Editing a nanobody against an AMMECR1 domain-containing protein

The surface this nanobody covers is a patchwork of strands, helices and loops on an AMMECR1 domain-containing protein from Oceanospirillales, where hydrophobic side chains lie among histidines and positively charged residues. All structures and binding outcomes here come from a model's predictions, and none is measured.

The target sequence is: MDKEQQNALLNLAEKTIRLGCEGLKEPAISNQLTTGLGSPFTELQATFVSLHKYGELRGCIGSLEAQRSLANDIIYNAYAAAFHDHRFTPVDTTELDELEIEISVLTVPEPISADSEQELLNQLVPNIDGLIIDDNHGHRATFLPQVWEQLPAPEEFLNHLKRKAGLSGDLWPEGMQCYRYHCLAFNNRREG

The starting nanobody is: QVQLQESGGGLVQAGGSLRLSCAGSGRILSYYDVAWFRQAPGKEREFVSSINALGGSTVYRDSVKGRFTIARDNAANAVYLQMNSLKPEDTAVYYCAAIREFGKIDYWGQGTQVTVSS

Structure prediction before any mutation:
């Protein structure tokens, strides 16, 4: 994905939030902004949209599965980050020029071949890997790569992820499926 | 499926204090972001406060900053909302919610009534 494409996606997120502040809602925003778009914007992709204001998190919503086109997923997540992130009040018009927008495009999760918890731990790359675990019995969870900042040790990272999935930290279920993914992140901060 | 239970609500005079508790049953709250919401009669449900799973960062709506404190007790598998200097406008049903995915609520509690008399 080149810089022109990245800027187009950032502009799409900004326009979504601006239209939302003006009173438009989904699906009207998507219908208005996606007409005439082609590849790669029409390809299925999972994304996150993060909003910051004065260096502090203002909203962050994303998708872990590629169920919408890249453009539609960014519109959906930008709108939700601005108006439906339940950790914050909705964004208003006075904030628009102060928002910093960051987009993360997730790679398709790839299976990790690991016969044991220790073998998985040996393969994890801190600060790079996002991790999904799923035992196919209702215990599924994921951590994005940014979680490594809080949990830099692979053992702690995986133990917390298991707890998030509803498993004991001492348990490694038979048939545990593990996937890794990465994020390509870009933002609308200007650089020289 | 609801796995959260609020407690600690009640009737209190203005200027008083209450401590709400959100207890997890069958879910480990220490690995979820947790938010408190409230809903007064005839009004929309509104955000009150949240605490992140990792790092413990907290967010407060402006009208409660300095009066309310959100805290996590991982040993008890619970999150608290300490509400001090209560005002009649704080009267509402208070709900806790667990957030597994960024900003998306997975579980709601049943709610607990807080009534602040003048």
């Amino acid at each position: 994905m080149d810089k022109e494409q990245q800027n187009a996606l950032l502009n799409l997120a900004e326009k979504t939030i601006r239209l939302g502040c003006e009173g438009l809602k989904e699906p009207a925003i998507s219908n208005q902004l996606t007409t005439g778009l082609g590849s790669p914007f029409t390809e299925l992709q999972a994304t996150f949209v993060s909003l910051h204001k004065y260096g502090e998190l203002r909203g962050c919503i994303g998708s872990l599965e590629a169920q919408r086109s890249l453009a539609n997923d960014i519109i959906y997540n930008a709108y939700a980050a601005a108006f439906h992130d339940h950790r914050f009040t909705p964004v208003d018009t006075t904030e628009l020029d102060e928002l910093e927008i960051e987009i993360s495009v997730l790679t398709v999760p790839e299976p990790i071949s690991a016969d044991s918890e220790q073998e998985l731990l040996n393969q994890l790359v801190p600060n790079i890997d996002g991790l999904i675990i799923d035992d196919n019995h209702g215990h599924r969870a994921t951590f994005l790569p940014q979680v490594w900042e809080q949990l830099p040790a692979p053992e702690e990272f995986l133990n917390h992820l298991k707890r998030k999935a509803g498993l004991s930290g001492d348990l490694w279920p038979e048939g545990m499926q593990c996937y890794r993914y990465h994020c390509l992140a870009f933002n609308n901060r200007r650089e020289g | 499926q609801v796995q959260l239970q609020e407690s600690g609500g009640g009737l209190v005079q203005a200027g008083g204090s209450l401590r709400l508790s959100c207890a997890g049953s069958g879910r480990i709250l220490s690995y979820y972001d947790v938010a408190w919401f409230r809903q007064a009669p005839g009004k929309e449900r509104e955000f009150v406060s949240s605490i992140n799973a990792l790092g413990g960062s907290t967010v407060y709506r402006d009208s409660v900053k300095g009066r309310f404190t959100i805290a996590r007790d991982n040993a008890a598998n619970a999150v608290y909302l300490q509400m001090n200097s209560l005002k009649p406008e704080d009267t509402a049903v208070y709900y806790c919610a667990a957030i597994r995915e960024f900003g998306k609520i997975d579980y709601w509690g049943q709610g607990t009534q807080v009534t602040v008399s003048s």

Numbering runs sequentially along each chain, without an antibody numbering scheme. At the start, the binder's CDR1 loop meets target His160, Arg163 and Arg87, its CDR2 reaches target Gln150 and its neighbours, and its CDR3 touches target Phe48, His86 and Lys164. Each candidate is made from the current lead, initially this starting design, and compared with it.

Carrying phenylalanine 102 to arginine, the binder is predicted to be greatly impaired in binding. In CDR3, Phe102 packs against target Phe48, and with arginine there the model cannot place the binder confidently. Trading an aromatic ring for a positive charge may be costly in this setting, with binder Arg100 already close by. The edit is dropped.

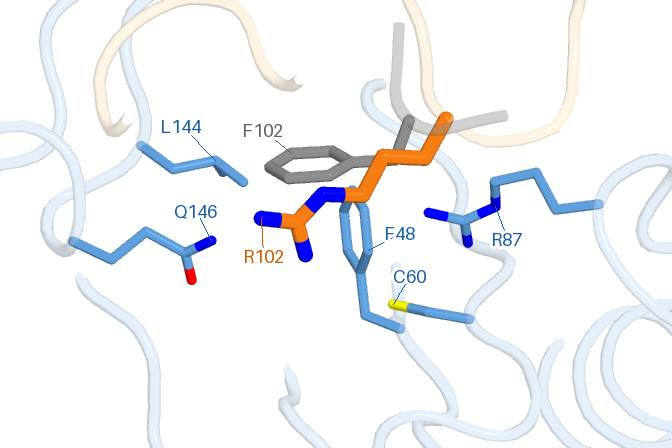
Phenylalanine 102 to arginine near target Phe48, Cys60 and Arg87, with the old side chain gray, the new one orange and target residues blue. The close-ups each come from a single predicted structure, whose polar contacts are dashed; the text goes by what most predictions agree on, which may be fewer bonds.

Isoleucine 28 to leucine is likely beneficial for binding the target. In CDR1, Ile28 rests on target Arg163, whereas Leu28 keeps no consistent contact. Elsewhere, binder Ile99 gains packing on target His86 and binder Leu54 loses it on target Gln150. Moving the side chain's branch point may let the loop settle differently, but the contacts do not explain the gain. This candidate becomes the current lead.

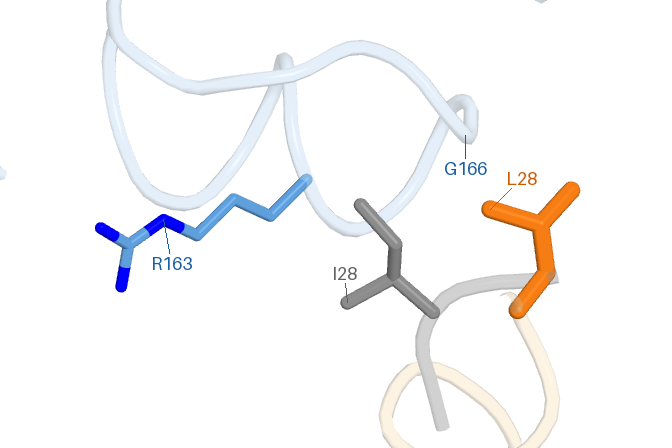
Isoleucine 28 to leucine, with target Arg163 and Gly166.

The next candidate changes glycine 103 to asparagine, and the predicted outcome is a steep decline in binding. In the starting design, this CDR3 glycine forms a backbone-to-backbone hydrogen bond with target His86. The asparagine variant has no reliable pose, which suggests that the loop needs glycine's small size or backbone freedom here. Gly103 stays.

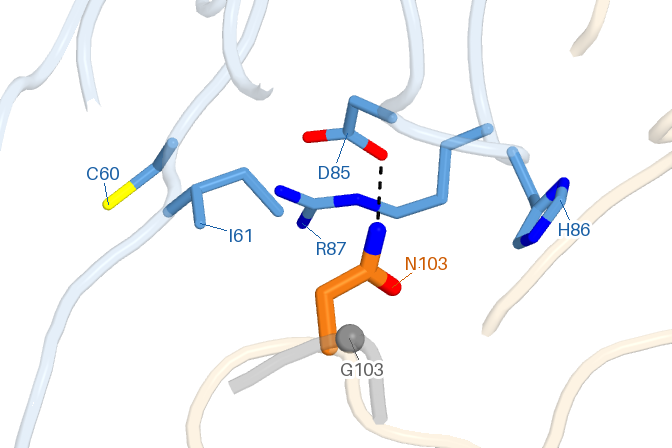
Glycine 103 to asparagine, with target Cys60, Ile61, His86 and Arg87.

From what the model says, phenylalanine 102 to arginine, now made alongside Leu28, likely diminishes binding sharply. The ring it removes lies against target Phe48 and Thr142, and again no trustworthy complex emerges. Leu28 does not appear to make room for this edit, and the lead is unchanged.

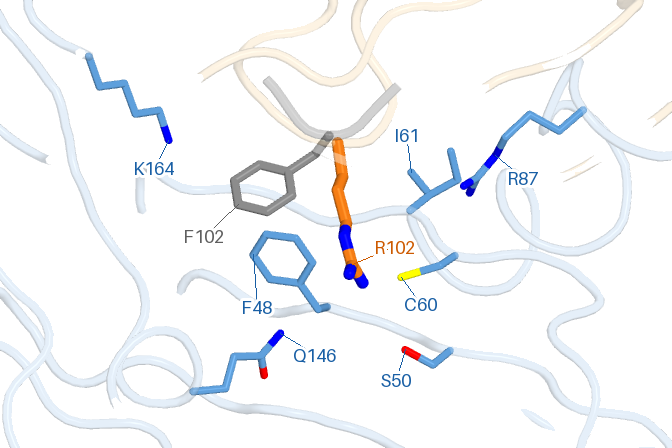
Phenylalanine 102 to arginine, with target Phe48, Ile61, Arg87 and Lys164.

If the binder acquires aspartate 33 to glutamate, the complex is expected to be less stable. Asp33 in CDR1 packs against target Arg87 and forms a salt bridge with it. Glutamate keeps the charge but is one carbon longer, and the binder's placement becomes uncertain. The extra length may fit poorly in this lead, which keeps Asp33.

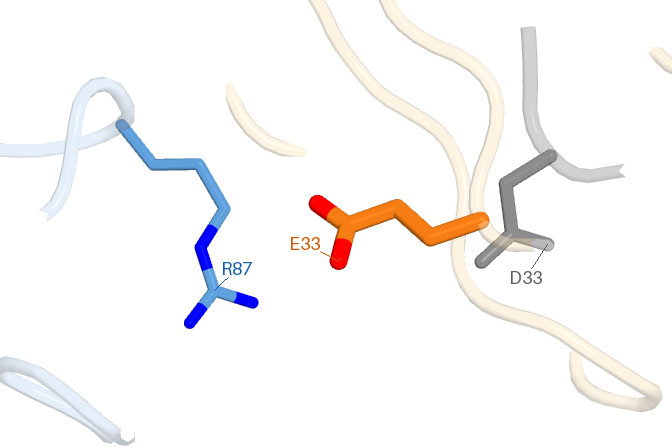
Aspartate 33 to glutamate, with target Arg87.

Compared with the current lead, the binder carrying arginine 100 to asparagine shows essentially no change in predicted affinity. Arg100 in CDR3 lies against target Lys164, an awkward pairing of like charges, and Asn100 has no lasting contact. Binder Tyr31 gains packing on target Phe143 and a hydrogen bond to target His160, while binder Phe47 and Ser50 lose contacts along the target's stretch from Arg87 to Thr89. Gains and losses may cancel, and the edit is not kept.

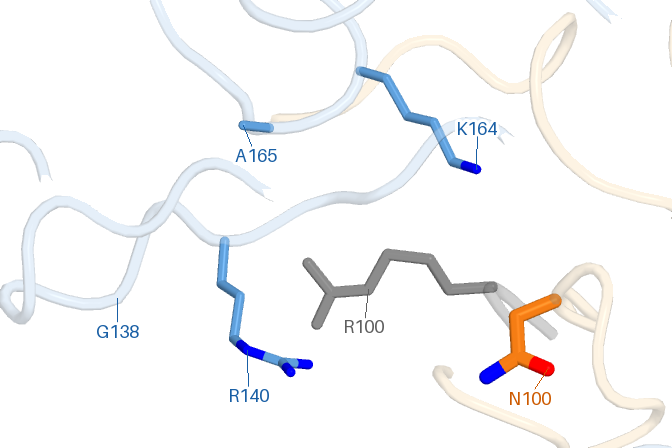
Arginine 100 to asparagine, with target Gly138, Arg140, Lys164 and Ala165.

With lysine 104 to serine, the binder is predicted to bind far more weakly. Lys104 in CDR3 has no regular contact with the target, yet the serine variant cannot be positioned with confidence. The contacts offer no explanation, though the lysine might support the loop's shape. It is retained.

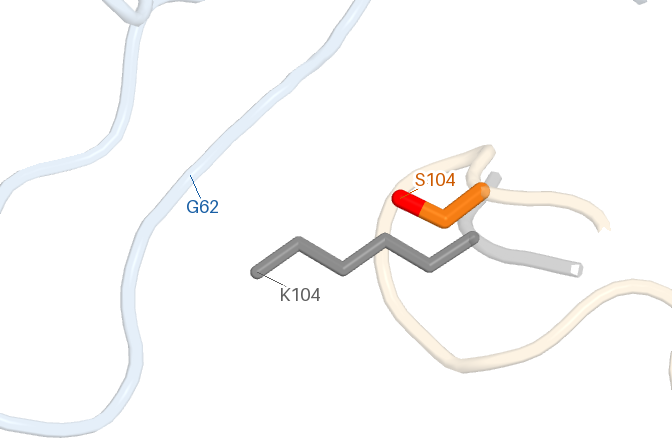
Lysine 104 to serine, with target Gly62.

Isoleucine 99 to valine is likely very detrimental to binding. At the base of CDR3, Ile99 packs on target His86 and Arg87. Valine is only one carbon smaller, but the model no longer settles on a pose, so the full reach of isoleucine may be needed. Ile99 stays.

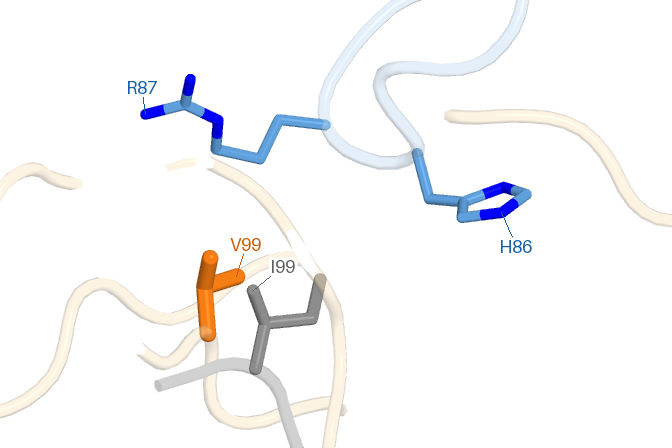
Isoleucine 99 to valine, with target His86 and Arg87.

Another candidate changes serine 57 to threonine, and the modelled result is a decline in binding. Neither residue at this CDR2 position touches the target consistently, so the contacts leave the loss unexplained. The lead keeps its serine.

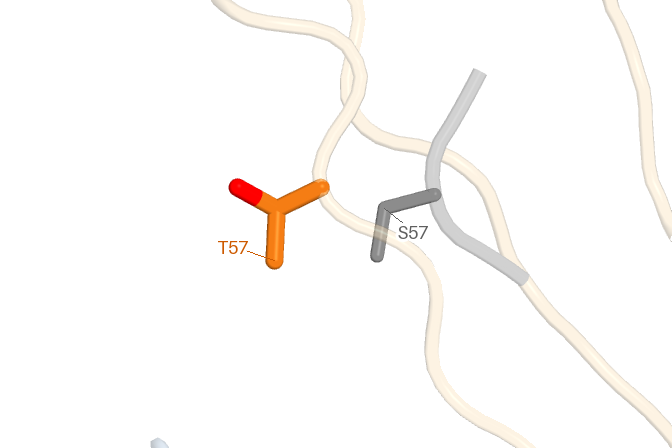
Serine 57 to threonine, with no target residue close enough to be drawn.

According to the model, combining serine 57 to threonine, arginine 100 to aspartate and phenylalanine 102 to arginine likely enhances binding. Thr57 remains away from the target, and Asp100 gives up the contact with target Lys164. Arg102 leaves target Phe48 and Thr142 to pack on target Gly62 and Leu64, forming a backbone-to-backbone hydrogen bond with Gly62. Binder Glu101 also reaches Leu64, and binder Tyr31 gains target Phe143 and a hydrogen bond to His160, while binder Asp33 and Phe47 lose some packing.

Two of these edits fare badly alone. Aspartate at 100 may offset the new positive charge at 102 and suit this basic surface, but no candidate isolates it, so the credit belongs to the combination. All three edits enter the current lead.

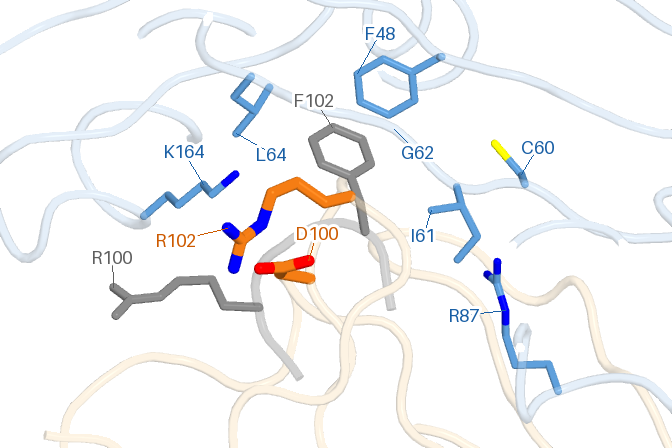
Phenylalanine 102 to arginine and arginine 100 to aspartate, with target Phe48, Gly62, Leu64 and Lys164.

Assuming the binder acquires arginine 27 to tyrosine, isoleucine 99 to glutamine and glycine 103 to phenylalanine, the complex is predicted to be much less stable. In the lead, Arg27 in CDR1 grazes target Gly138, Arg140 and Lys164, Ile99 packs on target Arg87, and Gly103 just brushes target Cys60, Ile61 and Arg87. The variant has no dependable pose. Earlier losses at 99 and 103 make those edits suspects, but the blame cannot be divided. None is kept.

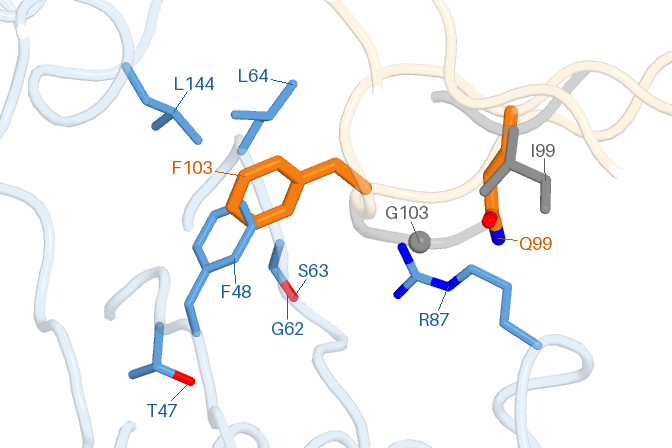
Glycine 103 to phenylalanine and isoleucine 99 to glutamine, with the variant laid onto the earlier design's pose near target Phe48, Gly62, Leu64 and Arg87.

Against the current lead, the binder carrying aspartate 33 to glutamate shows a gain in predicted affinity. Asp33 now holds target Arg87 through the salt bridge alone. Glu33 keeps that bridge and adds packing, while binder Ala53 gains a backbone hydrogen bond to target Gln150. The edit that failed earlier succeeds here, perhaps because the three edits since adopted shift the binder enough to suit a longer acid. Glu33 is carried forward.

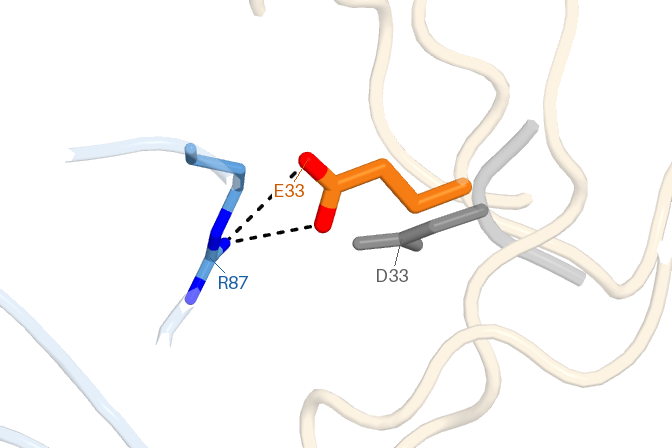
Aspartate 33 to glutamate, with target Arg87.

Carrying glycine 55 to leucine, the binder is predicted to be improved in binding. The backbone of Gly55 in CDR2 hydrogen-bonds to target Gln150. Leu55 preserves that bond and lays its side chain against the glutamine, although binder Ala53 loses its own bond there. The added nonpolar contact plausibly outweighs that loss, and this candidate becomes the current lead.

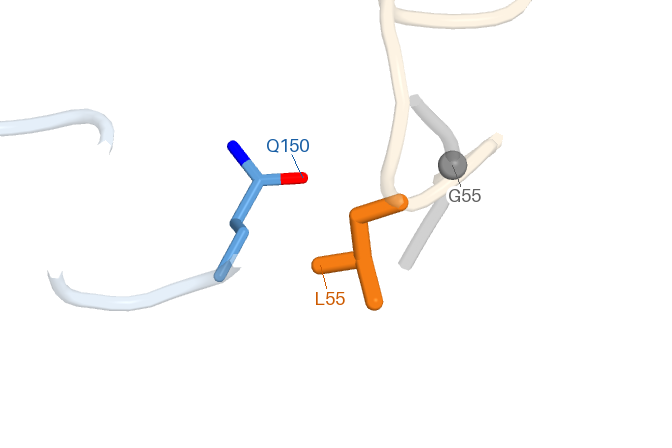
Glycine 55 to leucine, with target Gln150.

Together, tyrosine 31 to phenylalanine, leucine 55 to tyrosine and arginine 102 to phenylalanine are likely very harmful to binding. Lacking the hydroxyl, Phe31 loses the hydrogen bond to target His160, and it no longer packs on target Arg163. Tyr55 only skims target Gln150, without the backbone bond. Phe102 keeps the bond to target Gly62 and adds packing on target Phe48, Ser63 and Thr142. The lost hydrogen bonds may matter more than this broader packing, though no edit is isolated. The set is discarded.

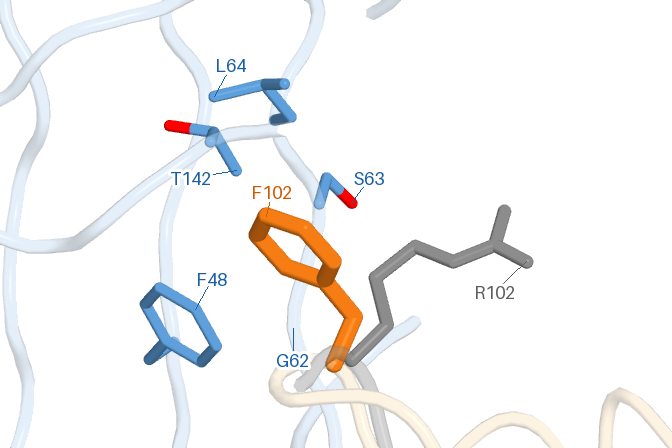
Arginine 102 to phenylalanine, with target Phe48, Gly62, Ser63, Leu64 and Thr142.

A further candidate changes arginine 102 to glycine, and the computed outcome is a decline in binding. The backbone bond to target Gly62 survives, but this residue's packing on Gly62 and Leu64 disappears. Farther off, binder Glu33 and Ile99 lose their hold on target Arg87. The side chain at 102 seems to help seat the wider interface, so Arg102 stays.

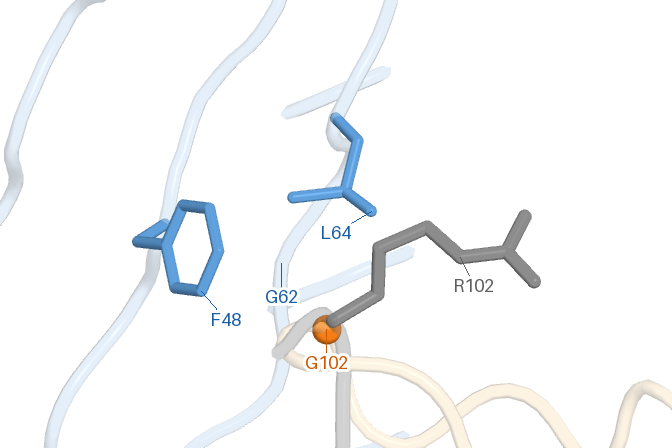
Arginine 102 to glycine, with target Phe48, Gly62 and Leu64.

From what the model says, leucine 28 to glutamine likely has little effect on binding. In this lead Leu28 does pack on target Arg163, while Gln28 makes no stable contact. That packing therefore seems to contribute little. The lead keeps Leu28.

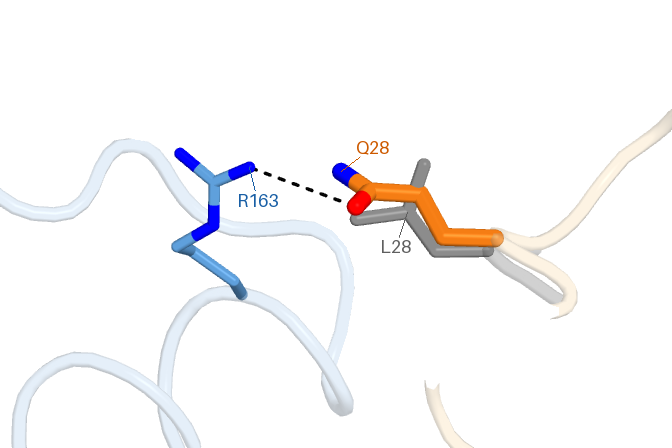
Leucine 28 to glutamine, with target Arg163.

If the binder acquires leucine 55 to threonine, the complex is expected to be far less stable. Thr55 hardly reaches target Gln150, losing both the packing and the backbone hydrogen bond, and new contacts from binder Glu33, Leu54 and Val59 do not compensate. Threonine branches right beside the backbone and may disturb a loop shape that glycine and leucine both allow. The edit is dropped.

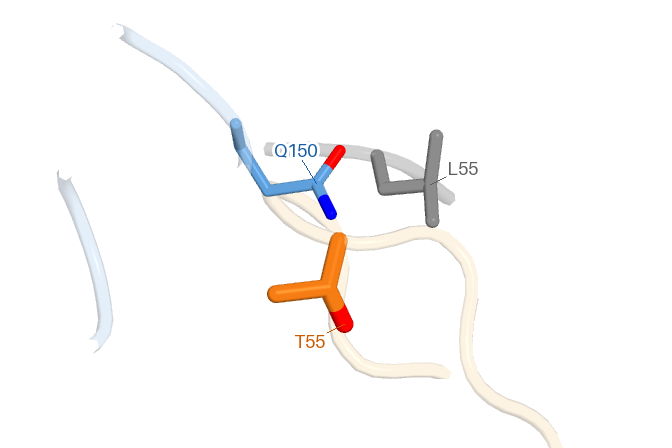
Leucine 55 to threonine, with target Gln150.

The best design overall is the lead carrying Leu28, Glu33, Leu55, Thr57, Asp100 and Arg102. It is predicted to bind far better than the starting nanobody, with a confidently modelled interface.

Its sequence is: QVQLQESGGGLVQAGGSLRLSCAGSGRLLSYYEVAWFRQAPGKEREFVSSINALLGTTVYRDSVKGRFTIARDNAANAVYLQMNSLKPEDTAVYYCAAIDERGKIDYWGQGTQVTVSS

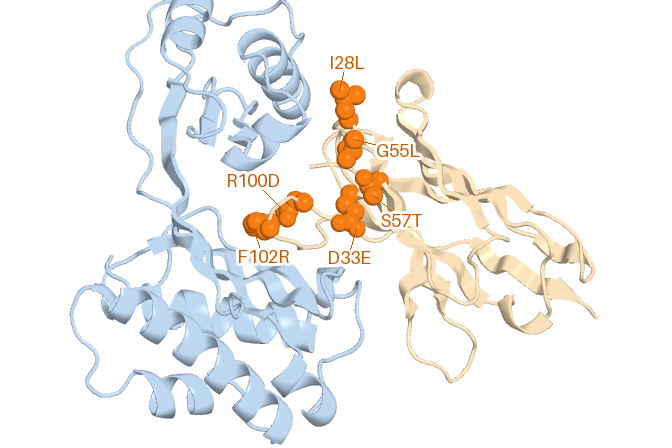
The whole final complex, with the target pale blue, the binder pale orange and the side chains that differ from the start as orange spheres.

The predictions favor a binder that meets this target's positive charges with acids, as binder Glu33 does at target Arg87 and binder Glu101 at target Lys164. Binder Ile99 adds hydrophobic packing on Arg87, while binder Phe37, Ile105 and Trp108 cover target His86. Binder position 31 appears to suit tyrosine, with its ring against target Phe143 and a hydrogen bond to target His160. Position 55 does best with leucine, which packs on target Gln150 while keeping the backbone bond. Position 102 favors a substantial side chain against target Gly62 and Leu64, with arginine succeeding only in the company of binder Asp100 and Thr57. Position 28 tolerates either leucine or glutamine.

The predictions argue against shortening binder Ile99, adding a side chain at Gly103, replacing Lys104 with serine or placing threonine at 55. They also favor judging edits in context, since glutamate at 33 and arginine at 102 each weaken modelled binding in one background and belong to a stronger design in another.